Engineer: The target is an ASCH domain-containing protein from Alphaproteobacteria, with this sequence: MTPQPLPTVALSILQPWAWLIVNGYKDIENRTWRTHRRGPILVHTGKGFDSDAHQDMLQGVHPCYDLGHLKADVHDAYRLAWEAGEIHRGGIVGGCRITGCVTDHPSWWFAGPFGFTLADQMPLPFMPLSGARGFFPATYIPPANC

The starting minibinder is: MTREELIEVVARLMAAENPDPELSDEDIRFNLSFMINEKLEALREVFEDPDAPERKERVLKKMKKRVRKMRQ

Analyst: All structures and effects on binding here are computed by a predictive model, not measured.

Engineer: The first trial makes the binder replacements Ala42Glu and Arg55Val. What happens?

Analyst: The modelled interface deteriorates sharply, so the starting design remains the parent, the one we build on. Its Arg55, on helix 4, forms a salt bridge with target Asp66 and hydrogen-bonds to that residue's backbone. Valine's side chain can do neither. Binder Ala42, on helix 3, grazes target Leu67, a poor neighbor for a charge. The variant cannot be placed reliably, and either replacement could be responsible.

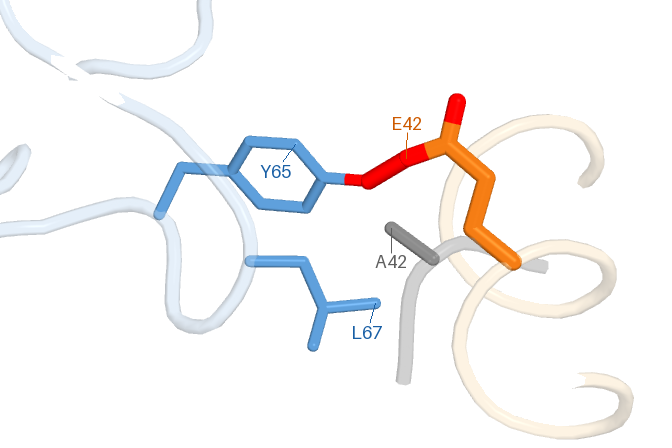
Ala42Glu is shown with target Tyr65 and Leu67, the old side chain in gray, the new in orange and target residues in blue. Here and below, any dashes link polar atoms that lie close in one sampled model; the description keeps to bonds found in a majority of the models.

Engineer: What about Arg58Phe with Lys61Glu?

Analyst: The calculation strongly disfavors the pair. In the parent, these helix 4 residues form salt bridges with target Asp66 and Asp52, respectively. The variant has no dependable pose, plausibly because it removes one positive charge and reverses another opposite an acidic surface.

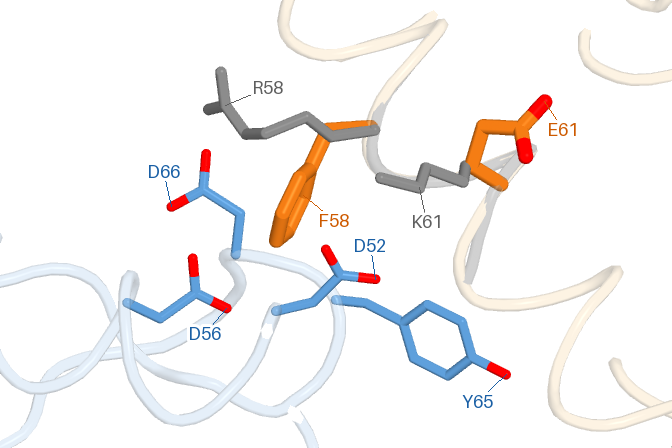
Arg58Phe and Lys61Glu are overlaid on the parent's pose, with target Asp52, Asp56, Tyr65 and Asp66.

Engineer: How does Arg66Lys fare?

Analyst: It outperforms the parent in silico and is carried forward. The arginine, on helix 4, rests against target Ala111 and hydrogen-bonds to the backbone of target Gly112. Lysine bonds to the backbone of both, which suggests that its compact charged tip fits this loop better.

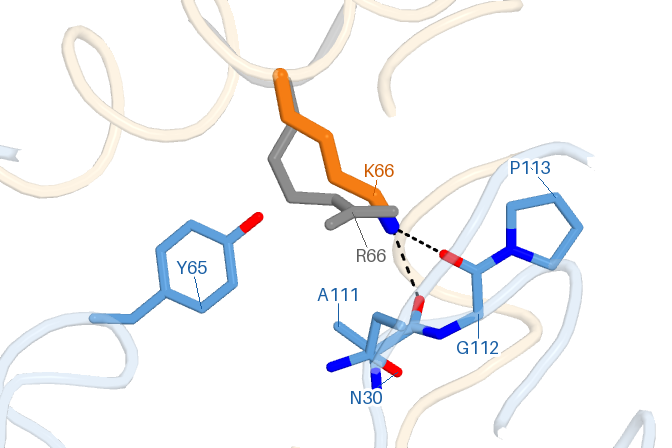
Arg66Lys appears with target Asn30, Tyr65, Ala111, Gly112 and Pro113.

Engineer: And Arg55Glu?

Analyst: The modelled interaction gets much weaker. The parent's arginine donates a hydrogen bond to the backbone of target Asp66. Glutamate cannot, and it may also repel the aspartate. No reliable placement emerges, so that mechanism is an inference, but this trial shows that position 55 matters on its own.

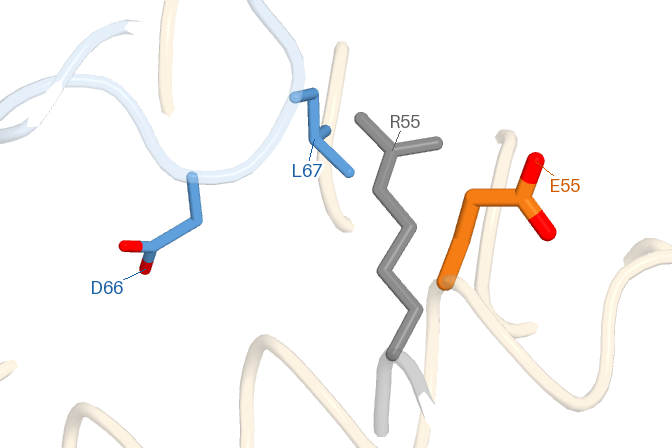
Arg55Glu is drawn with target Asp66 and Leu67.

Engineer: What comes of combining Val59Ile, Lys61Arg and Lys66His?

Analyst: The modelled interface is about level with the parent's, so none is kept. Along binder helix 4, Ile59 lies against target Tyr65 as valine does, and Arg61 preserves the salt bridge to target Asp52. The histidine retains the backbone bond to target Gly112 while exchanging the one to Ala111 for packing. Binder Arg58 gains a salt bridge to target Asp56, without evident net benefit.

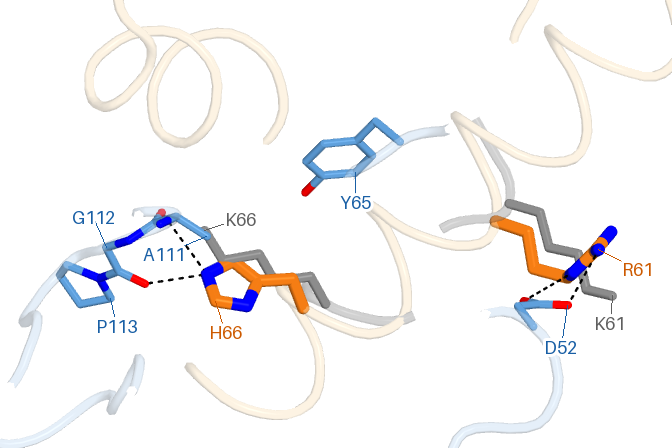
Lys66His and Lys61Arg are shown with target Asp52, Tyr65, Ala111, Gly112 and Pro113.

Engineer: What do Ala42Glu, Arg55Phe and Lys61Arg do together?

Analyst: They underperform badly in silico, leaving the pose uncertain. Arginine at 61 conserves the charge facing target Asp52, so suspicion falls on the others. Phenylalanine cannot reproduce the hydrogen bond to target Asp66, and glutamate puts a charge where alanine meets the hydrophobic target Leu67.

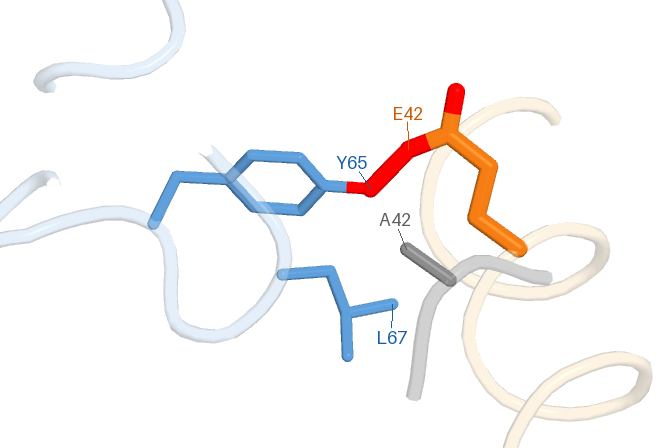
Ala42Glu is pictured with target Tyr65 and Leu67.

Engineer: How about Val59Ile with Met70Ile?

Analyst: The modelled interface deteriorates. Binder position 59 still meets target Tyr65, but position 70, near the end of helix 4, switches from target Thr32 to Pro113. Binder Glu38 also leaves target Trp108, and binder Lys62 loses its salt bridge to target Asp66. Branched isoleucine may lack methionine's reach, though this trial does not isolate that replacement.

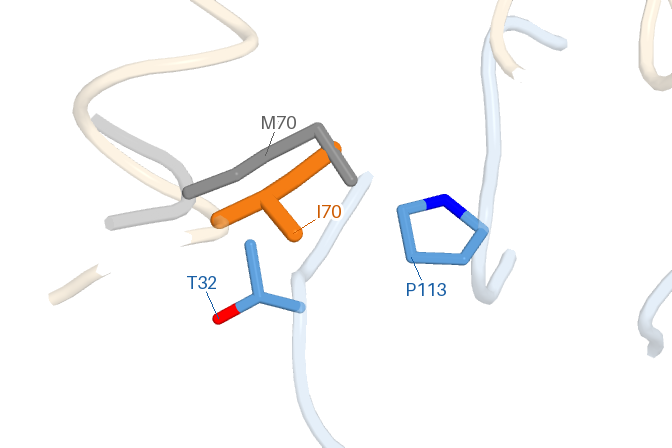
Met70Ile appears with target Thr32 and Pro113.

Engineer: What does Val67Ala do?

Analyst: It is disfavored by the calculation. Neither side chain at this helix 4 position touches the target consistently, yet binder Ile36 loses contact with target Trp108, and binder Met70 with target Thr32. Valine may support the internal packing that holds those residues in place.

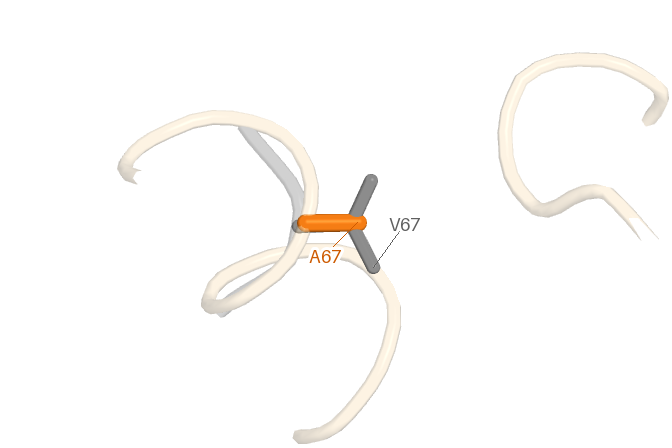
Val67Ala is shown with no target residue near enough to draw.

Engineer: And Ile36Tyr?

Analyst: The modelled interaction gets weaker. From a binder loop, isoleucine nestles against target Pro106 and Trp108. Tyrosine instead lies along target Asp104, His105 and Pro106, hydrogen-bonding to Asp104, while binder Lys66 loses its bond to target Gly112. The new hydrogen bond apparently does not repay what is given up.

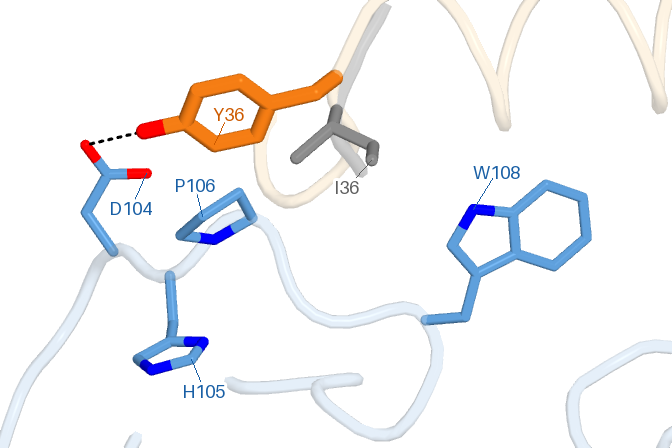
Ile36Tyr is drawn with target Asp104, His105, Pro106 and Trp108.

Engineer: What happens with Glu38Tyr, Lys62Val and Lys66Ile?

Analyst: The modelled interface deteriorates greatly. Binder Lys62 pairs with target Asp56 and Asp66, bonds to the backbone of Pro63 and leans on Tyr65. Valine keeps only the Tyr65 contact. Binder Ile66 trades backbone hydrogen bonds for packing against target Tyr65 and Ala111, and position 38 moves from target Trp108 to Pro106, bonding to its backbone. The binder shifts, and its Phe34 leaves target Phe110, Ala111 and Gly112. The lysines' polar contacts probably help to fix the pose.

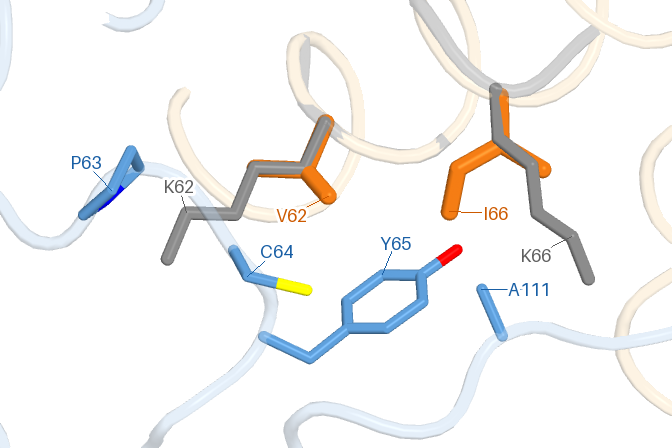
Lys62Val and Lys66Ile are shown with target Pro63, Cys64, Tyr65 and Ala111, the parent overlaid on the new pose.

Engineer: What about Lys66Ile alone?

Analyst: It underperforms in silico, though less severely. Isoleucine touches target Tyr65, but its side chain has no donor for the backbone of target Ala111 and Gly112, a likely reason for the decline. Binder Ile36 also parts from target Trp108, and binder Lys62 from target Asp66.

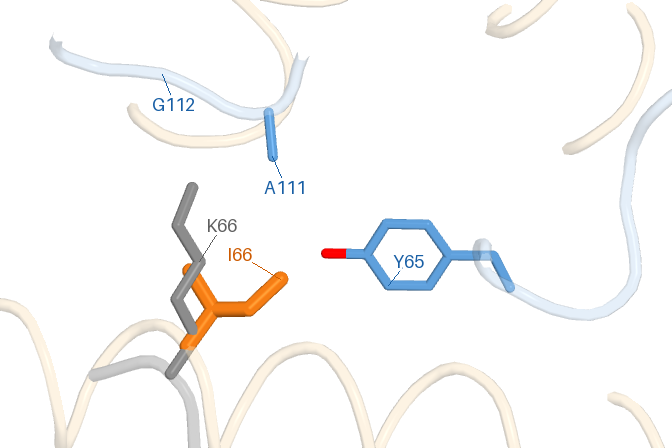
Lys66Ile appears with target Tyr65, Ala111 and Gly112.

Engineer: How does Met35Tyr compare?

Analyst: The modelled interaction gets far weaker. This loop methionine sits against target Tyr65, whereas tyrosine meets target Ala111 instead. A flexible chain may follow the target's ring in a way that a rigid aromatic cannot. A new salt bridge from binder Arg58 to target Asp56 does not rescue the variant.

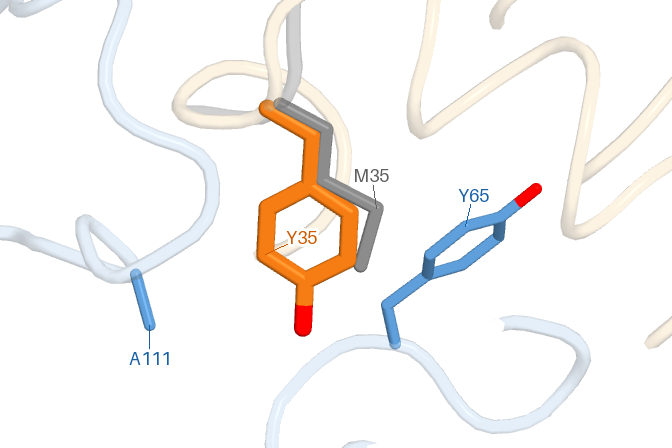
Met35Tyr is pictured with target Tyr65 and Ala111.

Engineer: What comes of Asn31Leu, Ile36Asn and Val59Ile?

Analyst: The modelled interface improves, and all three enter the parent. Binder position 31, on helix 2, goes from no lasting contact to brushing target Tyr65. The new Asn36 only grazes target Pro106 and gives up Trp108, while binder Ile59 lightly touches target Tyr65 and Asp66. Binder Lys39 gains a hydrogen bond to the backbone of target Phe110, which may help. However, binder Phe34 loses target Phe110 and Ala111, and binder Lys62 loses target Asp66. These mixed changes do not clearly explain the gain, and no single replacement can take the credit.

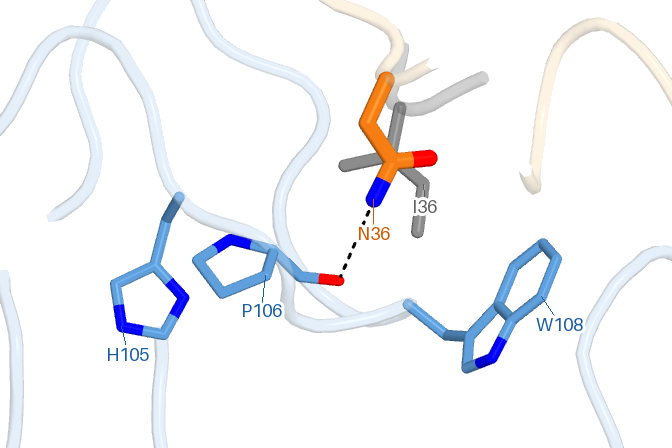
Ile36Asn is drawn with target His105, Pro106 and Trp108.

Engineer: And Lys61Arg by itself?

Analyst: The modelled interaction is essentially unchanged, so lysine stays. Both side chains form a salt bridge with target Asp52, suggesting that charge matters more here than the group carrying it.

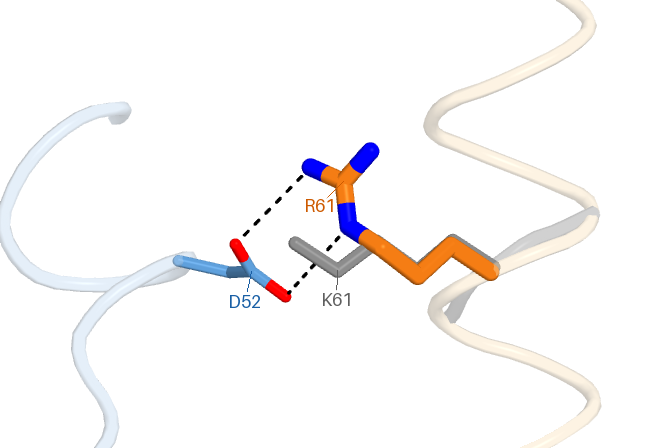
Lys61Arg is shown with target Asp52.

Engineer: What about Phe30Leu with Lys66His?

Analyst: The calculation favors this pair, and both are carried forward. Binder position 30, on helix 2, has no persistent target contact before or after. Like the parent's lysine, histidine touches target Ala111 and bonds to the backbone of Gly112, but it adds a hydrogen bond to target Tyr65. Binder Ile59 also settles against that tyrosine. Histidine's ring nitrogens may let it link both target loops, although Leu30 could contribute indirectly.

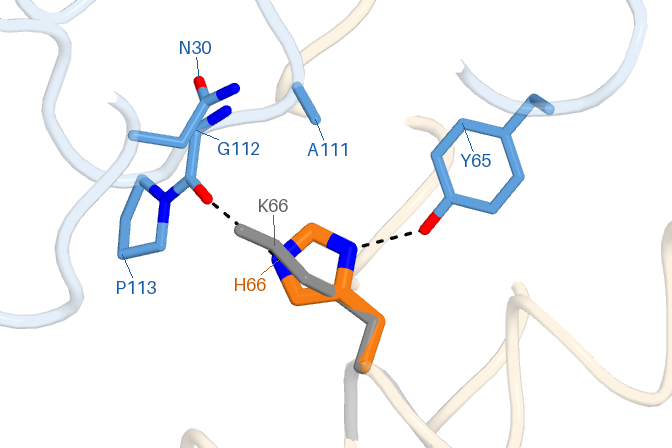
Lys66His appears with target Asn30, Tyr65, Ala111, Gly112 and Pro113.

Engineer: How does His66Phe fare?

Analyst: It underperforms the parent in silico. Phenylalanine rests on target Pro113 and gives up the hydrogen bonds to target Tyr65 and Gly112. Binder Phe34, Lys65 and Met70 also lose contact with target Gly112, Asp50 and Pro113, respectively. A ring without polar atoms seems insufficient here.

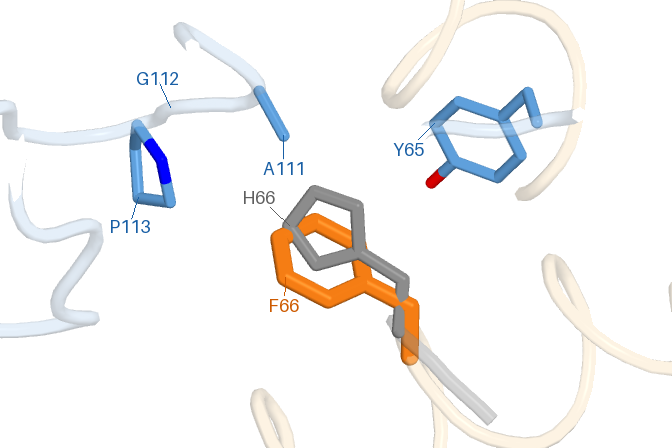
His66Phe is drawn with target Tyr65, Ala111, Gly112 and Pro113.

Engineer: And Lys62Pro with Lys65Asp?

Analyst: The modelled interface deteriorates steeply. Proline still touches target Tyr65 but loses the salt bridge to Asp56 and the backbone bond to Pro63, and it may distort helix 4. Aspartate puts a negative charge beside target Asp50 and Asp52, the lysine's former partners. The binder picks up contacts with target Val61, Leu67 and Pro106, but its Glu38 leaves target Trp108, and its Lys39 and His66 lose hydrogen bonds to target Phe110 and Tyr65, respectively.

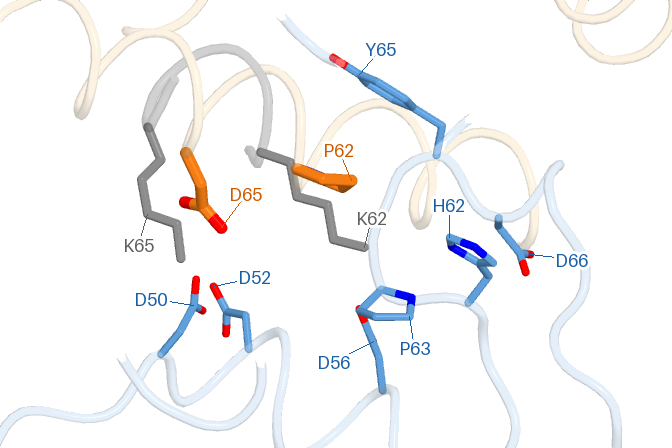
Lys62Pro and Lys65Asp are shown with target residues including Asp50, Asp52, Asp56, Pro63 and Tyr65.

Engineer: Which design is best overall?

Analyst: The one carrying Phe30Leu, Asn31Leu, Ile36Asn, Val59Ile and Arg66His. It far outperforms the start in silico, with a confidently predicted interface. Its sequence is: MTREELIEVVARLMAAENPDPELSDEDIRLLLSFMNNEKLEALREVFEDPDAPERKERILKKMKKHVRKMRQ

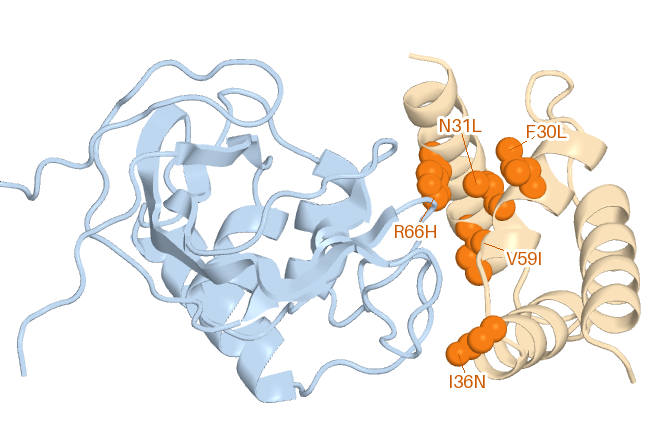
The final complex has the target in pale blue, the binder in pale orange and side chains that differ from the start as orange spheres.

Engineer: So what does this target want from a binder?

Analyst: The predictions favor a positive face on helix 4. Binder Arg55 and Arg58 meet target Asp66, Lys62 meets target Asp56, and Lys65 meets target Asp50 and Asp52. At binder position 61, lysine or arginine serves. Position 66 does best with a hydrogen-bond donor for the backbone of target Gly112: lysine beats arginine, and histidine comes out ahead alongside Leu30.

They also favor aliphatic side chains around target Tyr65, supplied by binder Met35, Ile59 and Met63, with binder Leu43 against target Leu67. Binder Phe34 and Met70 cover target Pro113, while binder Glu38, Lys39 and Ala42 meet target Trp108, the lysine also bonding to that loop's backbone.

The calculations argue against acids facing the target's aspartates, replacing binder Arg55, nonpolar side chains at binder position 66, tyrosine at 35 or 36, and trimming binder Val67. Glutamate at 42, isoleucine at 70 and valine or proline at 62 are suspect too, though they appear only in combinations.